Q: The target is the SpoIIAA-like protein from an unclassified Syntrophorhabdus.

Target sequence: MGVILQQEEDNVRVLRVEGILRKSEFDAVIKPEAEQWGPQTRVRLLVLAEGFQGWERSEEWGDISFILKYGDRIDRIAIVADQKWETELLIFAAAGLRRAPVKFFPLRQIGSARAWLREKG

Starting minibinder: SKKEESKELLKKTYKKVEPLIKEYIKKGDKSPKLKEEILKLMLKAIEKMKDKKIKEKSYMLLIKILNAVNFPSEETYKKVKETYEEILKQ

Folding the sequences together gives this model.
């Protein structure tokens, strides 16, 4: 299993990614979680992609309707991964499309990512 | 209008990016630098767009470009071009 979603605090979700990210595995963890979100739900997402090795080839990645429907429930996204994935992971997280900040942190800065995720604001 | 400004920004950007995509696909294994340039040019343009619908559709295009640079083929390139042309018809 290459994708796990965990809750750490009431409003914090941790998405752990290992290996090639498969669309079906991503959907299997994220859709049930987001479908429970009400209109007042606000969460902060930590993406731990330490073992990320790239994307499964899938035409379904281009469907952003799910992000458009539920993305406003996410107040912040912190991404921790190998630096070589920065731009691709920012695109995947819809940086520049969503109003909530999305910030990338290299692997050695996971502590900074967790601190930033907890900042007020 | 915000719609026409956003479409013009997309058109200007795509004119720069399309030959880079074609170069990347045609040559196969390309430097990470060319892939990075393609993706960043598109992302920066989309961030500047003021029309919400054109911005959203251009983001879908960006994801198709990401797929095409990660899995280069005539089919993935065709899908990028078709999506771009559809946005300009909006």
């Amino acid at each position: 299993m290459g994708v796990i979603l965990q809750q750490e605090e009431d409003n914090v979700r941790v998405l752990r990614v290992e290996g090639i990210l498969r669309k079906s595995e991503f959907d299997a963890v994220i859709k049930p979680e987001a479908e429970q979100w009400g209109p007042q739900t606000r969460v902060r997402l930590l993406v731990l992609a330490e073992g990320f090795q790239g994307w499964e080839r899938s035409e379904e990645w281009g469907d952003i309707s799910f992000i458009l429907k539920y993305g406003d429930r996410i107040d912040r996204i912190a991404i921790v991964a190998d630096q070589k994935w920065e731009t691709e992971l920012l695109i995947f997280a819809a940086a520049g499309l969503r109003r909530a900040p999305v910030k990338f942190f290299p692997l050695r800065q996971i502590g900074s990512a967790r601190a930033w995720l907890r900042e007020k604001g | 209008s915000k719609k026409e400004e956003s479409k013009e920004l997309l058109k200007k950007t795509y004119k720069k990016v399309e030959p880079l995509i074609k170069e990347y696909i045609k040559k196969g294994d390309k430097s990470p630098k060319l892939k990075e340039e393609i993706l960043k040019l598109m992302l920066k343009a989309i961030e500047k767009m003021k029309d919400k619908k054109i911005k959203e559709k251009s983001y879908m295009l960006l994801i198709k470009i990401l797929n095409a640079v990660n899995f280069p083929s005539e089919e993935t390139y065709k899908k990028v071009k078709e999506t771009y042309e559809e946005i300009l018809k909006q």

A: Every structure and binding outcome here is computed, with nothing measured.

Q: The first round changes the binder by K81R. Is predicted binding stronger or weaker?

A: Neither; it is about equal, so K81 stays. Lysine and arginine are both positive, and neither makes lasting contact with the target from this spot on helix 4.

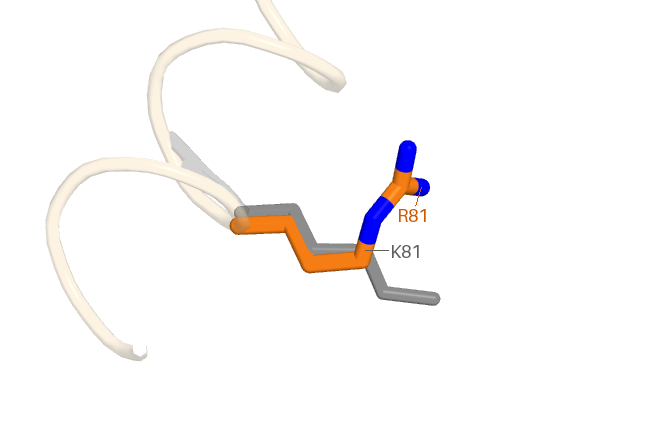
The binder's K81R change, old side chain gray and new orange, with no target residue (blue in close-ups) near enough to draw. Throughout, dashed lines are the polar contacts of just the one model drawn; only those that persist from model to model count as bonds in the text.

Q: Would L62F hurt the binder's grip?

A: Yes, it is predicted to weaken binding, so L62 stays. This helix 3 leucine rests against the target's I91, while phenylalanine finds no steady contact. The binder's L43 and Y59 gain contacts, but the ring probably fits less well here.

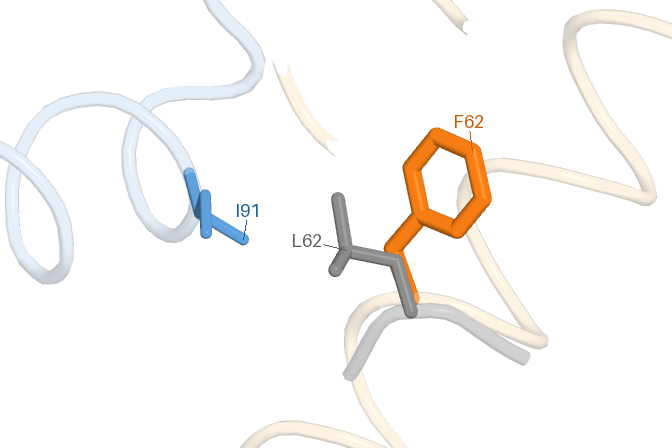
L62F beside the target's I91.

Q: How does K35Y compare with the best design so far?

A: It is predicted to do far worse and is dropped. K35, on helix 2, forms a salt bridge with the target's E88. The tyrosine variant has no reliable modelled placement, so the lost charge pairing is only a plausible explanation.

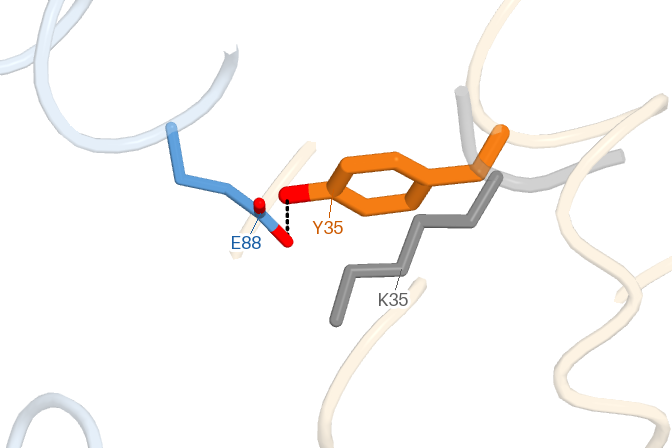
K35Y with the target's E88.

Q: Does N70Y damage binding?

A: It doesn't; predicted binding is stable, and N70 stays. Both side chains hydrogen-bond from helix 3 to the target's E88. Tyrosine also lies against the target's W55 and E88, while the binder's L66 trades contact with E88 for W55, with no evident net benefit.

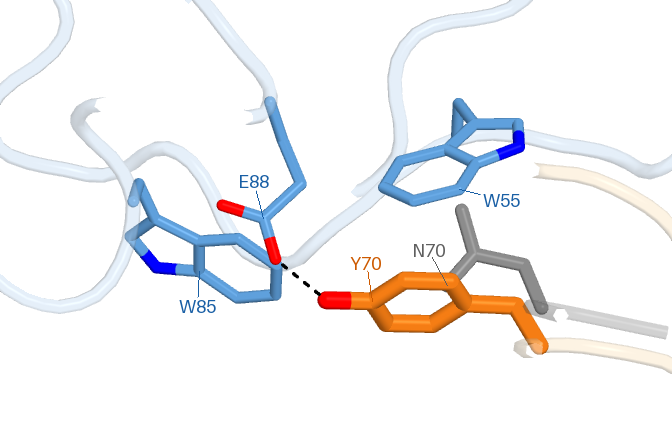
N70Y among the target's W55, W85 and E88.

Q: Which word suits binding with L66Y, stronger or weaker?

A: Much weaker, the prediction says, so L66 stays. This helix 3 leucine touches the target's E88. Tyrosine meets the target's W55, E88 and F92 and hydrogen-bonds to the first two, but the binder's N70 loses its hydrogen bond to E88. The larger side chain may disrupt a better arrangement than it creates.

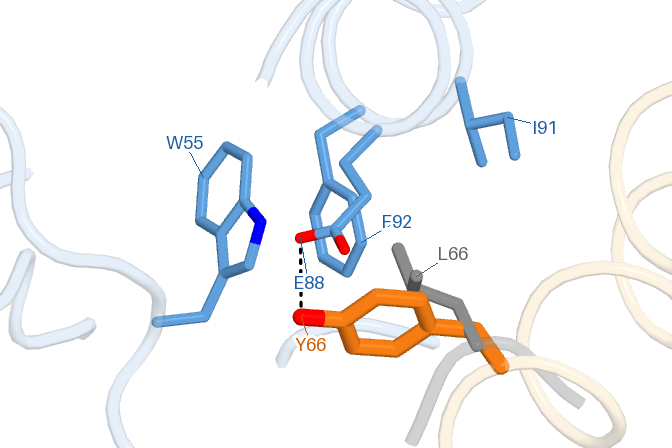
L66Y with the target's W55, E88, I91 and F92.

Q: Would K40S loosen the hold on the target?

A: No, binding is expected to hold steady, and K40 stays. Lysine and serine alike only graze the target's T87 from helix 2, so shortening the side chain probably gives up little.

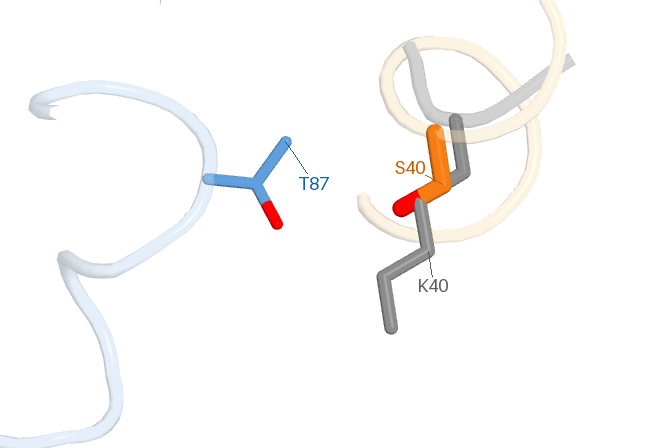
K40S near the target's T87.

Q: How does K40M measure up to the best design so far?

A: It probably matches it in predicted binding and is not kept. Methionine turns lysine's glancing touch into fuller contact with the target's T87, and the binder's E36 also settles against that residue. Extra contact there seems to add little.

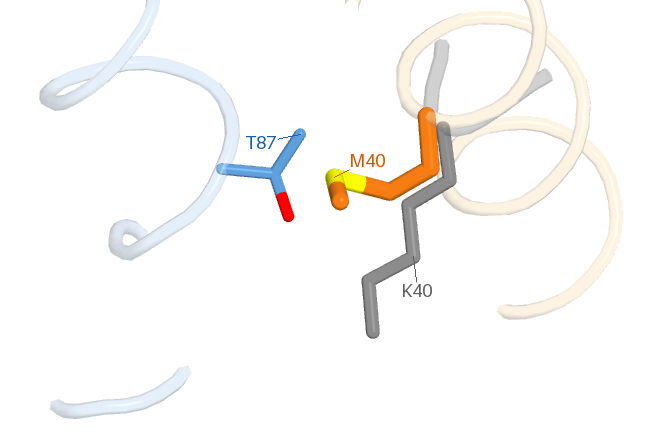
K40M near the target's T87.

Q: Does binding suffer with L39I?

A: It does, heavily, in the prediction, so L39 stays. From helix 2, leucine spans the target's T87 and I91, whereas isoleucine reaches only I91. The binder's E36 also loses its hydrogen bond to T87, and its E47 leaves the target's G96. Branching nearer the backbone may alter how the helix sits.

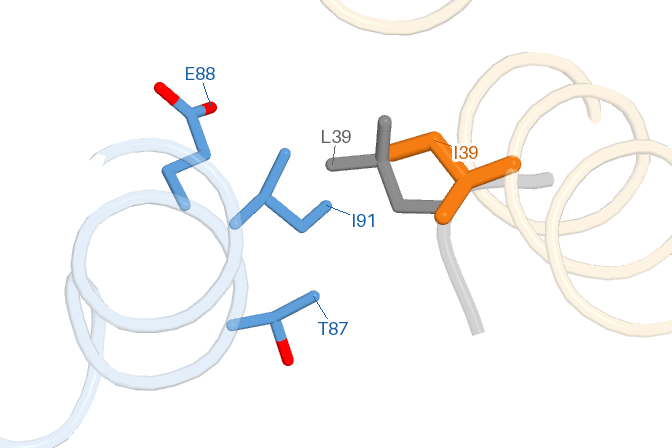
L39I with the target's T87, E88 and I91.

Q: This round brings F71I. Stronger or weaker?

A: Weaker, as modelled, so F71 stays. The phenylalanine, in a binder loop, lies along the target's E56 and R57, and isoleucine keeps only R57. A broad, flat ring probably covers this target loop better.

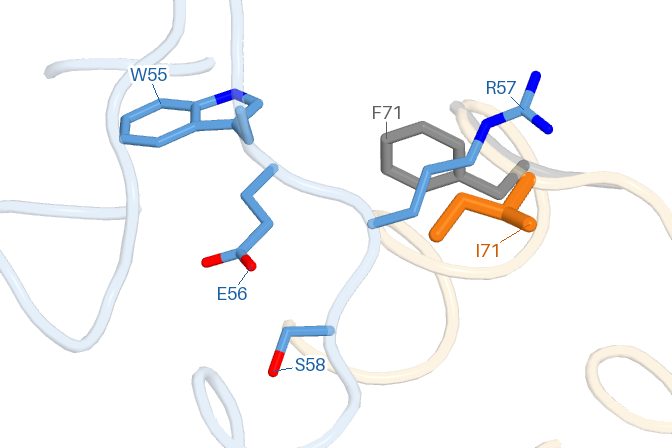
F71I beside the target's W55, E56, R57 and S58.

Q: Would I63L hurt the grip?

A: No, it is predicted to improve it, and this becomes the best design so far. Both side chains touch the target's W61 and G62 from helix 3. The binder's E36 gains contact with the target's T87, but that also happens in rounds without improvement, so the contacts don't explain the gain. Leucine's greater preference for helices may contribute.

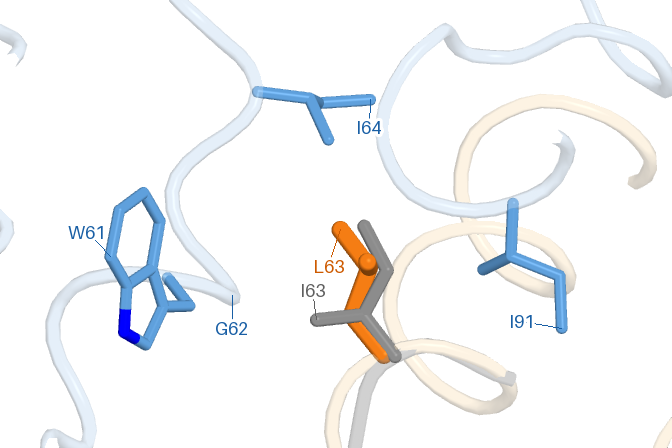
I63L among the target's W61, G62, I64 and I91.

Q: With L63 carried forward, how does E75Y compare?

A: It is predicted to match the best design so far, so E75 stays. On helix 4, this glutamate now forms a salt bridge with the target's R57 but sits near the target's negative E59. Tyrosine instead touches and hydrogen-bonds to E59, while the binder's K79 loses its contact and salt bridge there. Relieved repulsion and lost charge pairs may cancel.

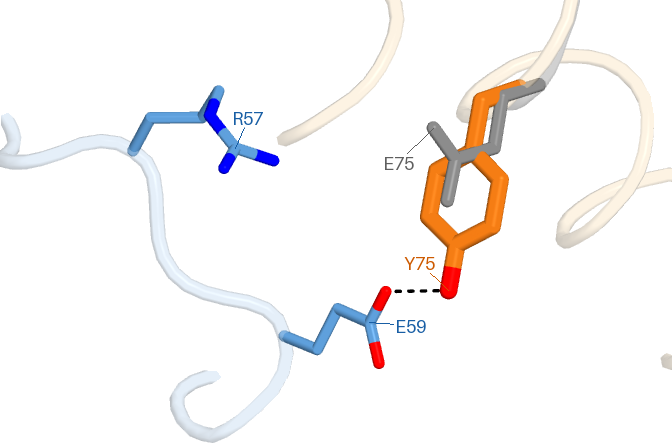
E75Y with the target's R57 and E59.

Q: Is F71L damaging to binding?

A: It is; predicted binding suffers greatly, and F71 stays. In the best design so far, the ring stretches across the target's W55, E56 and R57, while leucine meets only R57. The binder's L39 also leaves the target's T87, and its E75 loses the bridge to R57. As with isoleucine, being hydrophobic seems insufficient without the ring's shape.

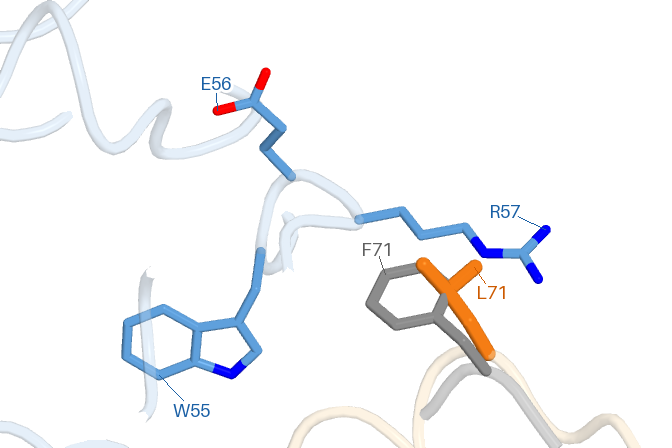
F71L beside the target's W55, E56 and R57.

Q: Does L62Y make binding stronger or weaker?

A: Far weaker by prediction, so it is dropped. Leucine touches the target's I91, but the variant cannot be placed reliably enough to read its contacts. Together with L62F, this suggests that aromatic bulk suits the position poorly.

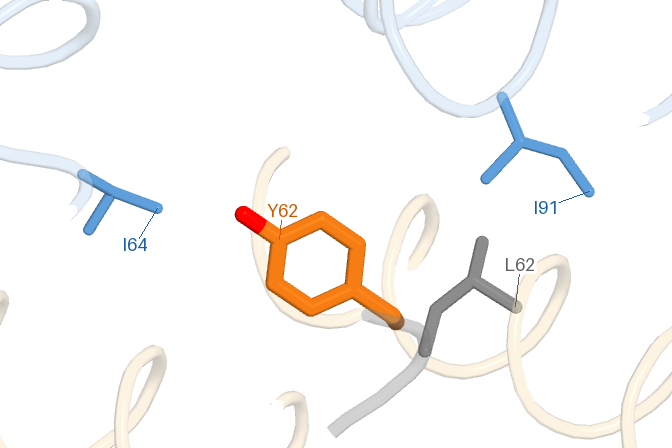
L62Y with the target's I64 and I91.

Q: Would K35L cost the binder some grip?

A: Yes, a great deal in the prediction, so K35 stays. Leucine still touches the target's E88 but cannot form lysine's salt bridge. Both uncharged replacements fare badly, which points to the positive charge as what matters.

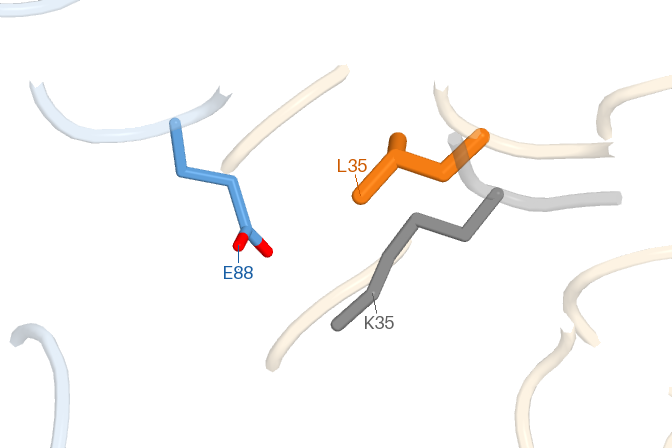
K35L with the target's E88.

Q: How does L39V fare against the best design so far?

A: It is expected to fall far short and is dropped. Leucine contacts the target's T87 and I91, while the valine variant yields no trustworthy arrangement. Valine, like isoleucine, branches next to the backbone, so leucine's shape and reach are probably needed.

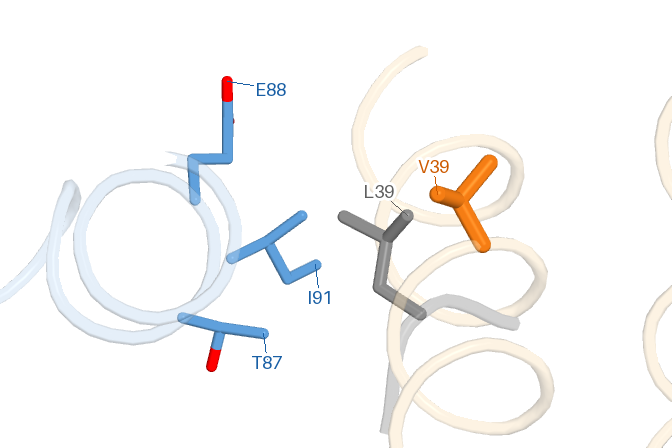
L39V, laid onto the earlier design's pose, with the target's T87, E88 and I91.

Q: Does N67Y harm binding?

A: It doesn't; predicted binding improves, making this the best design so far. Asparagine only brushes the target's R57 and S58 from helix 3. Tyrosine nestles against the target's R57, S58, E59 and W61 and hydrogen-bonds to the backbone of S58. The binder's N70 gains contact with the target's W55, though its E75 loses the bridge to R57. The ring probably fills underused space, with the hydrogen bond holding it in place.

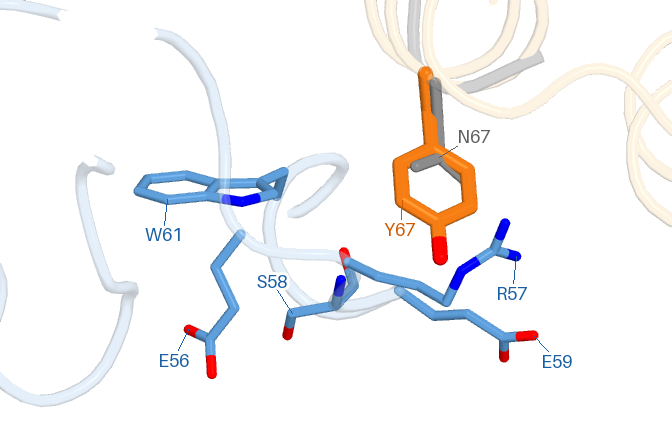
N67Y among the target's E56, R57, S58, E59 and W61.

Q: With Y67 kept too, is binding stronger or weaker after I46V?

A: Neither; it is computed to be about equal, so I46 stays. Both side chains merely skim the target's G96 from helix 2, so the missing methyl group probably matters little.

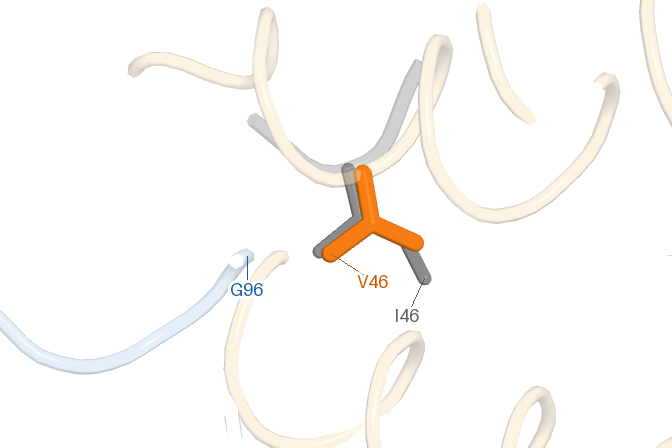
I46V near the target's G96.

Q: Which design is best overall?

A: The starting binder with I63L and N67Y. It is predicted to bind better than the start, and its interface is modelled with confidence.

Final sequence: SKKEESKELLKKTYKKVEPLIKEYIKKGDKSPKLKEEILKLMLKAIEKMKDKKIKEKSYMLLLKILYAVNFPSEETYKKVKETYEEILKQ

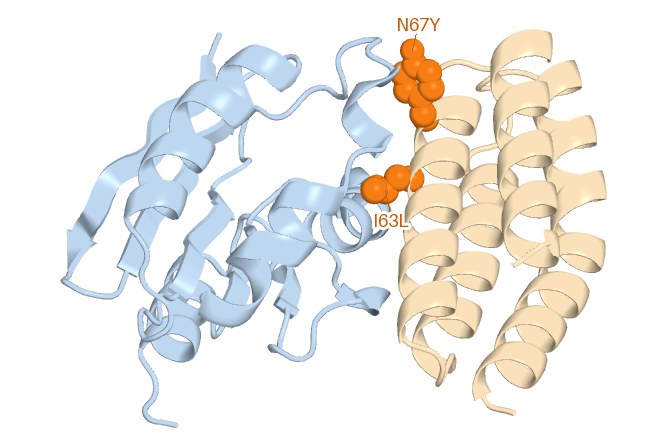
The final complex, with the target pale blue, the binder pale orange and the side chains changed by I63L and N67Y as orange spheres.

Q: What does this target want from a binder?

A: The predictions favor a positive charge at binder position 35, facing the target's E88, and leucines at 39 and 62 against the target's I91. Along the target's stretch from W55 to G62, they favor leucine at 63, tyrosine at 67 and phenylalanine at 71. Leucine is preferred to tyrosine at 66, perhaps because it lets the binder's N70 keep its hydrogen bond to E88. The binder's Y59 also lies against the target's I91, A94, G96 and L97, though no round tests it.

The changes tried at binder positions 40, 46, 70, 75 and 81 make little predicted difference, even when they add contacts. The predictions argue against removing the charge at 35, branching near the backbone at 39, putting an aromatic ring at 62 or tyrosine at 66, and trading the ring at 71 for an aliphatic side chain.